# Mutations in a minibinder against taxis protein CheF2

Target, taxis protein CheF2: MSESAIADFVSSFIPDTATHVEPVRGRVVMSKRRIVLAADDEKTTIPLNGVFDVQHETAPGDLARFFEDTVTIAYEHDEDRHVAVIEGGGSTVDRFVTLVFKALVHGTTVYAKHPARRGGRITDQPFEKGNLALSPGDLTITGDADTTIDLSTVSHFERVDREVNGSNKQLLSVRHMGSTGPITTELALSSGRKMNLLGRYIRLQYTHLKQELADVTLTSEEIEALVAIYSSGPNASLAAVLGVDASRVTMLLNDLIEKELVTDDDGIALTSLGRAAVSEHIEDVNL

Starting minibinder: MKITLKNVAKLIYENGIKTEEEGMKLLKKEYPDIPKKEQTKLWNLGFLIKYAFPDSFKEFFLK

The predicted pose of the binder on its target:
């Protein structure tokens, strides 16, 4: 059966086709091909192949009267453009948003140049064919390219024009962290719609960490400690790297744990927020 | 002429409209024959699009 439900939950929503301006309570039902917003007196069908943008944010403007957070789906249906707003709070909606992006771009054929840059140095790596695989916090390219982007470490991305296999194509250029330092990966998809959706997914995945990091104050010594942990792991002598004694290292690590940049659950390791901090402070090699 | 979500979005963008009061005043001026309920609905939807999709607003709704 091609219309098996993959999400089905109770929520409140405002479809643009409705005559009302307040939310109605009903069910959100999703299959691989569509999302249905069903209430007692109305039904809205959102074909997934028509979706061109998805936003998940603190409720903007006058929507804050009704919702704390919103998911907004922009789509085309029957040559008209529409939006539907869904209540955006809670873990059920977080899973729903992930399912929506998976339905939109997971498995999509991609050509990836990885790395396109190591720090500031352009590489001679070719574009290789693969498929997108989405998971929370990660974007994986399977197949010949076979790489994973830790989305918490994305510091910059942009659309650029490049010649790929003899034709001009739009690319996503993504700066993130590899095992040995900052790298750039270039991704080519076949359509502007898919490129826009992928860019939105990337932005949604790291925006929360960026906002949290803005509230954190770090000294130069703390930044050096984070970079040392990133580069060398927990077995490195931080005292030697930082030029301080062991008691100072203990104080630094305790402060970083309190700031939630480092965890000590199974040895010293960076959290997602800690990896984001490293990415923001590491300069490209040869720049 | 028929008022559409595209037309409302364009109007909001071109005039820098930021509040419901400004939007309703402009819709009444530009489309005086349309019932107030319909004006309110179209304003709410056009304003929603601008807030939710600021980067894609011009590309998807103004063209």
């Amino acid at each position: 059966m091609s219309e098996s439900a993959i999400a089905d939950f109770v929520s409140s929503f405002i479809p643009d086709t409705a005559t009302h301006v307040e939310p109605v309570r009903g069910r959100v039902v999703m299959s691989k091909r569509r999302i249905v917003l069903a209430a007692d007196d109305e039904k809205t069908t959102i074909p997934l192949n028509g979706v061109f943008d998805v936003q998940h944010e603190t409720a903007p403007g006058d929507l804050a009267r009704f919702f704390e957070d919103t998911v907004t789906i922009a789509y085309e249906h029957d040559e008209d453009r529409h939006v539907a707003v869904i209540e955006g709070g809670g873990s059920t909606v977080d899973r729903f948003v992930t399912l929506v992006f998976k339905a939109l771009v997971h498995g999509t054929t991609v050509y990836a140049k990885h790395p396109a840059r190591r720090g500031g140095r352009i590489t001679d790596q070719p574009f290789e064919k693969g498929n997108l695989a989405l998971s929370p916090g990660d974007l994986t390219i399977t197949g010949d390219a076979d790489t994973t982007i830790d989305l918490s470490t994305v510091s910059h991305f942009e659309r650029v024009d490049r010649e790929v296999n003899g034709s001009n194509k739009q690319l996503l250029s993504v700066r993130h962290m590899g095992s040995t330092g900052p790298i750039t990966t270039e991704l080519a998809l076949s359509s502007g719609r898919k490129m826009n959706l992928l860019g939105r997914y990337i932005r949604l995945q790291y925006t929360h960490l960026k906002q949290e990091l803005a509230d954190v104050t770090l000294t130069s010594e703390e930044i050096e400690a984070l970079v040392a942990i990133y580069s060398s792991g927990p077995n490195a002598s931080l005292a030697a790297v930082l030029g301080v004694d062991a008691s100072r290292v203990t104080m630094l690590l305790n402060d970083l744990i309190e700031k939630e940049l480092v965890t000590d659950d199974d040895g010293i390791a960076l959290t997602s927020l800690g990896r984001a901090a490293v990415s923001e402070h590491i300069e490209d090699v040869n720049l | 002429m028929k008022i559409t979500l595209k037309n409302v979005a364009k109007l909001i963008y071109e005039n820098g409209i930021k509040t419901e009061e400004e939007g309703m005043k402009l819709l009444k001026k530009e489309y005086p024959d349309i019932p107030k309920k319909e004006q309110t609905k179209l304003w709410n939807l056009g304003f929603l699009i601008k807030y939710a999709f600021p980067d894609s607003f011009k590309e998807f709704f103004l063209k």

Nothing was measured in the laboratory: all structures and effects on binding are model predictions.

## The binder's third and fourth helices

Round 1 tested Lys41Leu in the binder's third helix, where the lysine only grazed the target loop around Asp16 and Val21. The variant was level with the starting design by the score and was not kept. Leu41 packed against target Val21, Glu22 and Phe66 in a shifted pose. Binder Thr4 and Lys6 reached the loop while Leu45 left it, so gains and losses may have cancelled.

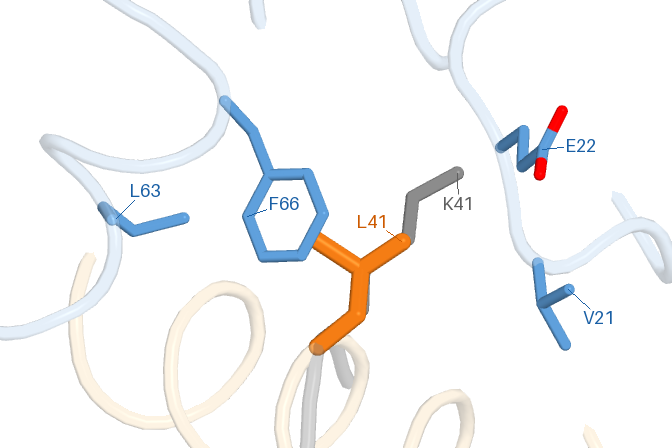
Lys41Leu near target Val21, Glu22 and Phe66, with the old binder laid onto the new pose (old side chain gray, new orange, target residues blue). In every panel, a dashed line is a polar contact in that particular model; the description keeps to bonds found in a majority of the models.

Round 2 combined Leu45Ile + Tyr51Gln + Phe61Asp. On the target, Leu45 had touched Asp16, Tyr51 had touched Pro60, and Phe61 had lain against Phe52 and Arg81. The set was predicted to impair binding, and no reliable pose emerged. Losing two aromatic rings may have cost packing, but no single mutation could be blamed.

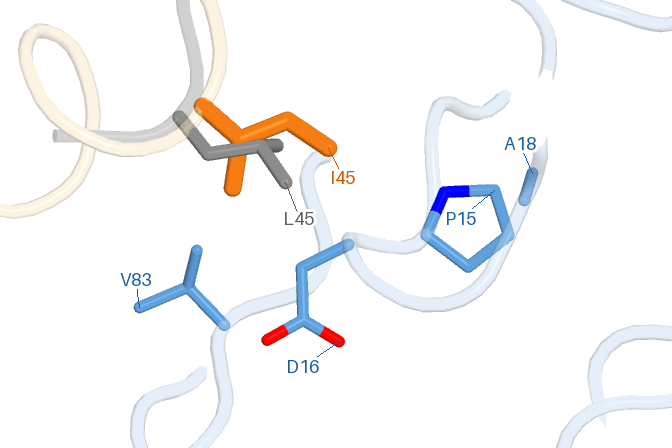
Leu45Ile near target Pro15, Asp16 and Val83, with the variant laid onto the earlier pose.

Round 3 introduced Tyr51Glu + Ala52Glu + Phe60Leu. Binder Tyr51 had rested on target Pro60, Ala52 had met target Gln55 and Thr72, and Phe60 had contacted target Phe52 and Arg81. This variant was inferior by the score, and its placement was uncertain. Two new carboxylates near the target's Glu57 may have been repelled.

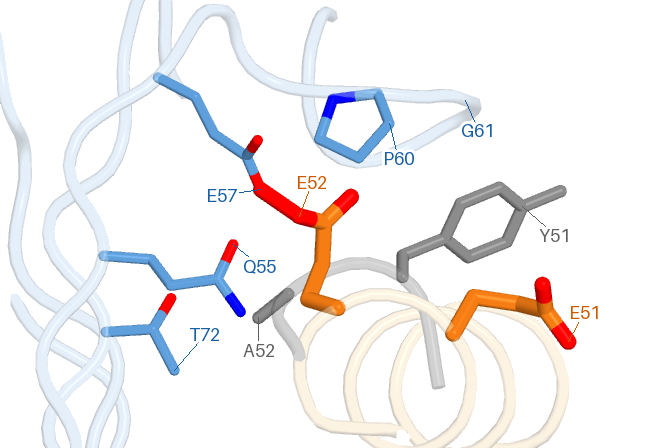
Ala52Glu and Tyr51Glu near target Gln55, Glu57, Pro60 and Thr72.

In round 4, Phe60Arg replaced the fourth-helix ring that had packed on target Phe52 and made a backbone hydrogen bond with target Arg81. The model predicted impaired binding and could not position the binder with confidence. A positive side chain plausibly fitted poorly between the target's Arg81 and Arg193.

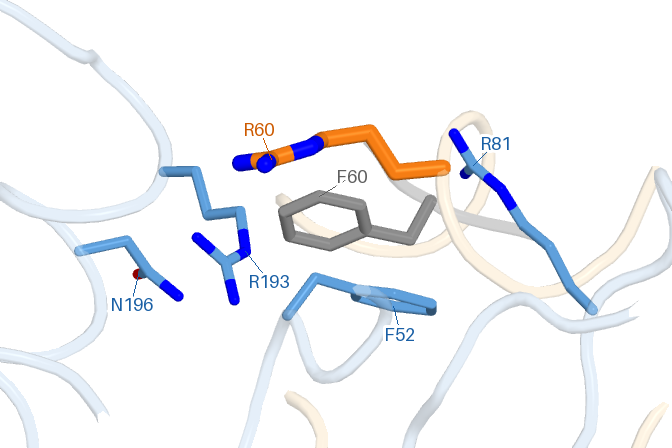
Phe60Arg near target Phe52, Arg81, Arg193 and Asn196.

Round 5 paired Lys41Tyr + Phe61Asp, changing the lysine beside the target's Asp16 loop and the ring on target Phe52 and Arg81. The pair was inferior by the score, with no dependable pose. Phe61Asp had also featured in round 2, suggesting that the ring mattered, although it was never tested alone.

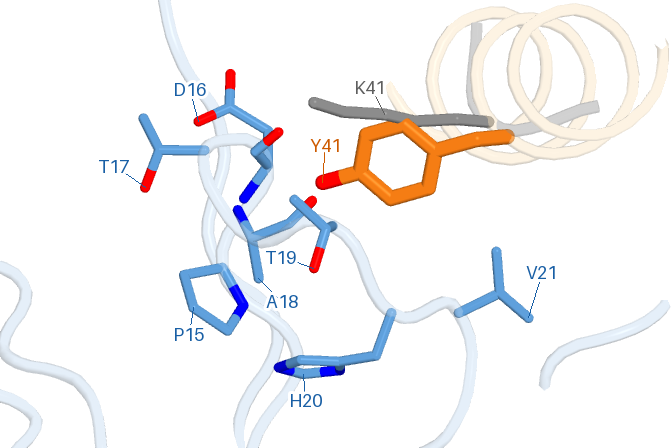
Lys41Tyr beside the target segment from Pro15 to Val21, with the variant laid onto the earlier pose.

## The target's strands and the Asp16 loop

Round 6 tested Leu45Phe + Phe53Lys. Leu45 had touched target Asp16, while Phe53, in a binder loop, had covered the target strand residues Asp53, Val54, Gln55, Thr72 and Ala74. Binding was predicted to suffer, and the complex was unresolved. A flexible, charged lysine was probably a poor substitute for a flat ring there, though the bulkier Phe45 may also have contributed.

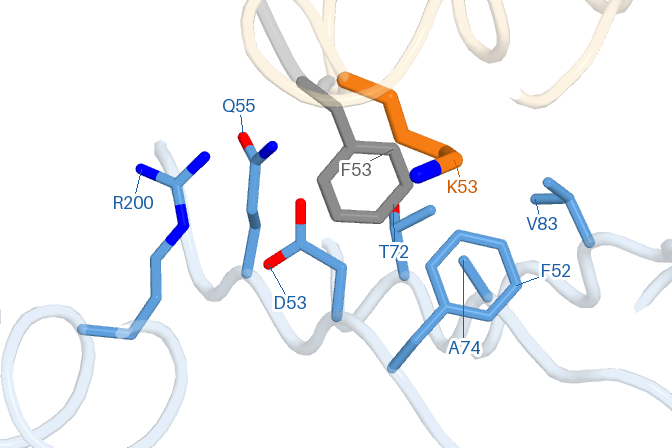
Phe53Lys near target Asp53, Gln55, Thr72 and Ala74.

Round 7 made Leu45Lys alone, at the leucine that had packed on target Asp16. It proved inferior by the score and yielded no trustworthy pose. Although lysine could in principle pair with aspartate, the result suggested that leucine's nonpolar shape was more useful here.

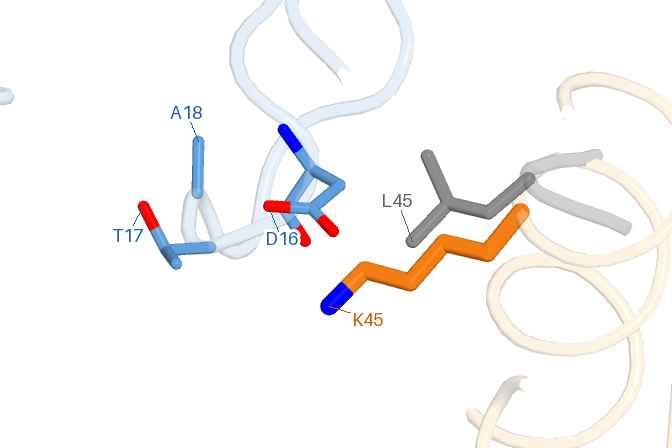
Leu45Lys near target Asp16, Thr17 and Ala18, with the variant laid onto the earlier pose.

In round 8, Phe53Ser + Phe60Glu replaced both the ring over the target's strands and the ring against target Phe52. Together they were predicted to impair binding, leaving the binder's position in doubt. Serine was probably too small to cover the strands, but this round could not separate the two effects.

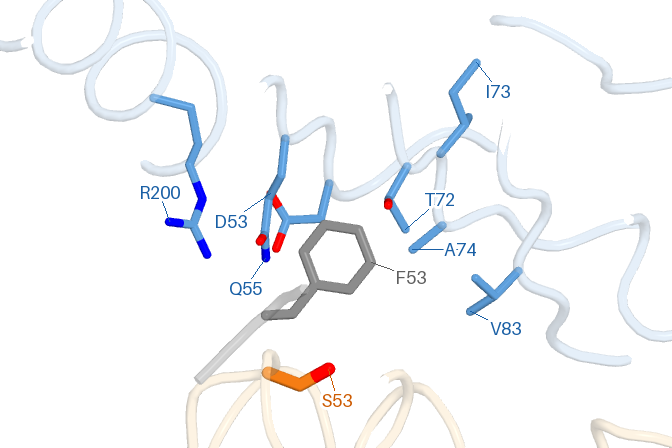
Phe53Ser near target Asp53, Gln55, Thr72 and Ala74.

Round 9 combined Ile49Tyr + Phe53Lys, altering the binder's contact with target Val83 and its neighbouring strand contact. The variant was inferior by the score and lacked a credible pose. Tyrosine may have crowded Val83, but the loss of binder Phe53, shared with rounds 6 and 8, offered a simpler explanation. The starting design remained the best design so far.

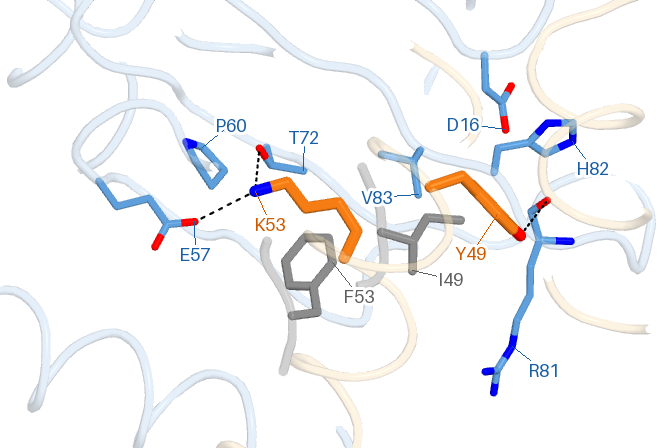
Phe53Lys and Ile49Tyr near target Thr72, Arg81, His82 and Val83.

## Around target Phe52, Arg81 and Phe66

Round 10 tested Glu59Lys in the fourth helix, where the glutamate had made no consistent contact with the target. The mutation was predicted to improve binding greatly, and the variant became the best design so far. Lys59 packed on target Phe52, and binder Leu62 gained a backbone hydrogen bond with target Arg81, while binder Tyr51 left target Pro60. Lysine's long chain may have suited the aromatic ring and helped seat the helix, although these contacts hardly explained so large a gain.

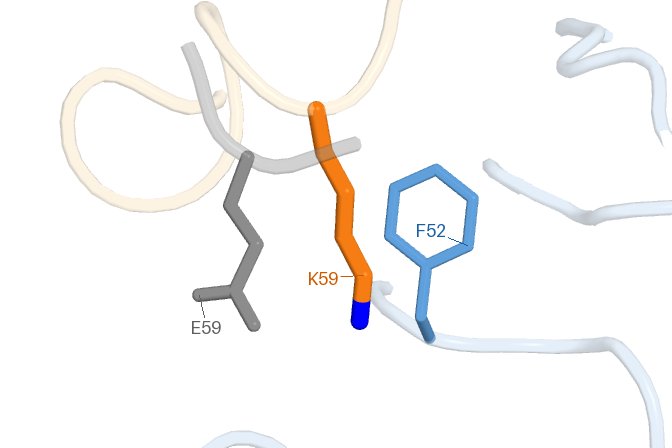
Glu59Lys beside target Phe52, with the old binder laid onto the new pose.

Round 11 added Lys6Gln + Asn44Tyr + Ala52Leu. Lys6 had no stable partner, Asn44 had touched target Asp62, and Ala52 had packed on target Gln55, with backbone hydrogen bonds to that residue and Arg200. The result was superior by the score, and all three were carried forward.

Gln6 packed on target Arg81 and hydrogen-bonded to its backbone. Tyr44 lay against target Asp62, Leu63 and Phe66 and hydrogen-bonded to the backbone of Val21. Leu52 retained the backbone bonds and also reached target Thr72. Elsewhere, binder Lys41 engaged target Asp16 and binder Tyr51 bonded to target Glu57, while binder Ile49 left target Val83. Fuller packing and added hydrogen bonds probably helped, but no mutation could be credited individually.

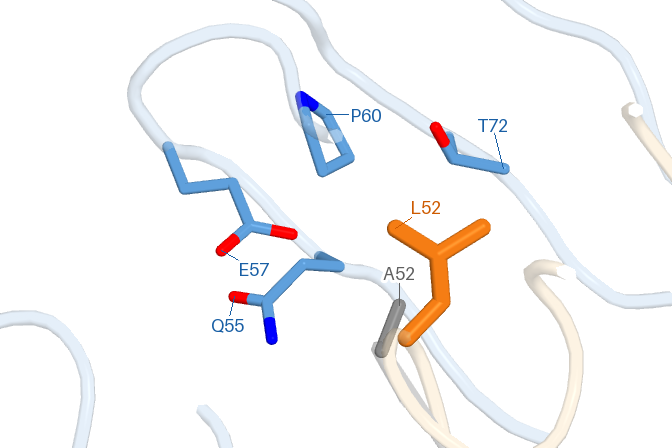
Ala52Leu near target Gln55, Glu57, Pro60 and Thr72.

Round 12 introduced Glu38Arg + Phe60Glu. Glu38 had only brushed target Val21, whereas Phe60 by then packed on target Phe52, Ala74, Arg81 and Val83. The pair was predicted to improve binding and was adopted into the best design so far.

Arg38 stayed peripheral. Glu60 still touched target Phe52, formed salt bridges with target Arg81 and Arg193, and made a backbone hydrogen bond with Arg81. Binder Phe61 settled on the same Phe52 and Arg81, while Lys59 lost its packing and Tyr51 its hydrogen bond. Charge complementarity was the likely benefit, consistent with round 4, although Glu60 was not isolated. Its poorer showing in round 8 may have reflected the missing Phe53 or the earlier background.

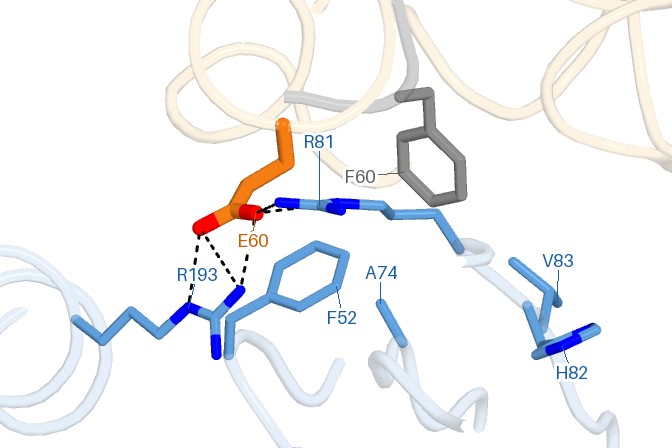
Phe60Glu near target Phe52, Arg81, Val83 and Arg193.

## The binder's first helix and the target loop

Round 13 tested Lys41Ile. In the best design so far, this lysine hydrogen-bonded to the backbone of target Pro15, Ala18 and His20 and packed on Asp16 and Val21. The variant was far inferior by the score. Ile41 packed on target Phe66 in a different pose. Isoleucine has no side-chain donor for the loop's carbonyls, which probably explained the loss. Leucine had been tolerated in round 1, when the lysine was not yet making those bonds.

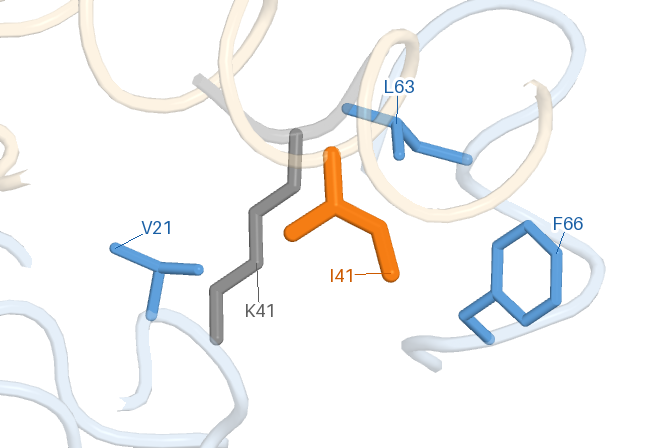
Lys41Ile near target Val21, Leu63 and Phe66, with the old binder laid onto the new pose.

Round 14 combined Leu5Phe + Phe53Tyr + Phe61Leu. Leu5, in the first helix, had packed on target Asp16 and Val83, Phe53 on the target's strands, and Phe61 on target Phe52 and Arg81. The set was predicted to impair binding severely, and no reliable complex was obtained. These fairly conservative changes may have disturbed closely fitted sites, but their contributions could not be separated.

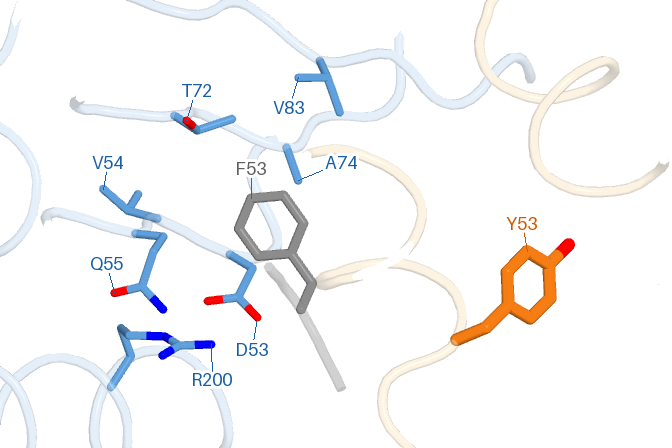
Phe53Tyr near target Asp53, Gln55, Thr72 and Ala74, with the variant laid onto the earlier pose.

Round 15 paired Leu5His + Lys41Gln, replacing the leucine on target Asp16 and Val83 and the lysine bonded to the target loop. By the score it was far inferior, and the pose was uncertain. Shorter, neutral glutamine may have failed to reproduce the lysine's bonds, and polar histidine may have suited Val83 poorly.

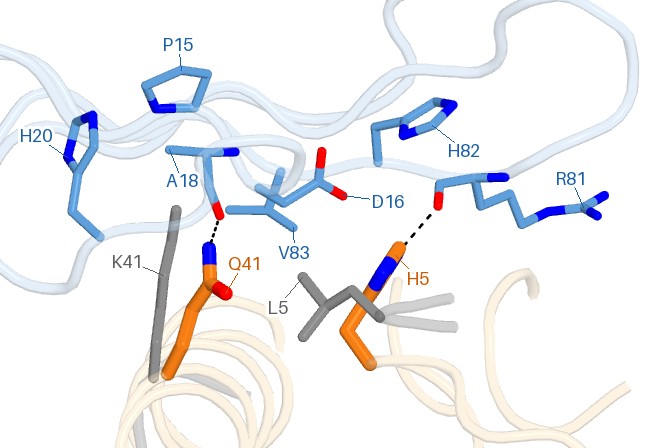
Lys41Gln and Leu5His near target Pro15, Asp16, His20 and Val83.

## The complex as a whole

The best design overall came from round 12 and carried Lys6Gln + Glu38Arg + Asn44Tyr + Ala52Leu + Glu59Lys + Phe60Glu. It was predicted to bind far better than the starting design, with a confidently modelled interface.

Final minibinder: MKITLQNVAKLIYENGIKTEEEGMKLLKKEYPDIPKKRQTKLWYLGFLIKYLFPDSFKKEFLK

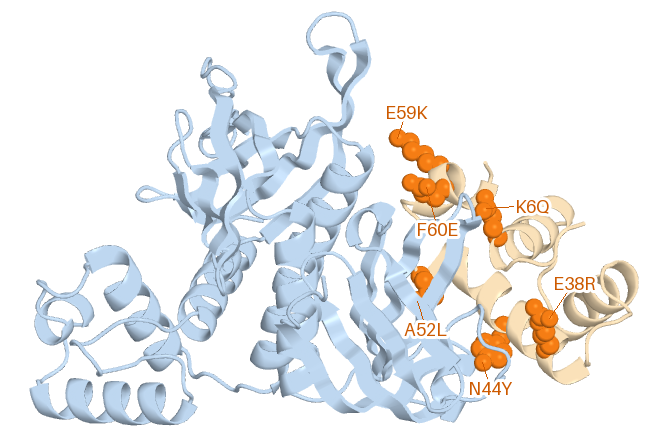
The final complex, with the target pale blue, the binder pale orange and side chains that differ from the start as orange spheres.

The predictions favored a nonpolar centre with matched polar groups around it. Binder Phe53 covered the target's strands, Leu48 met target Pro60 and Leu63, Leu5 and Ile49 met target Val83, and Leu45 rested on target Asp16. Lys41 supplied a long, positive donor to the target loop's backbone. Near target Phe52 and Arg81, the model favored aromatic Phe61, acidic Glu60 and lysine at binder position 59, the only gain traced to a single mutation. Gln6 and Tyr44, which combined packing with hydrogen bonds to the target backbone, were favored as a group with Leu52.

The predictions argued against positive charge at binder positions 45 and 60, and against replacing Lys41 once it had engaged the loop. Every variant that altered binder Leu5, Phe53 or Phe61 also fared worse, though always alongside other mutations, so the model favored leaving those side chains intact.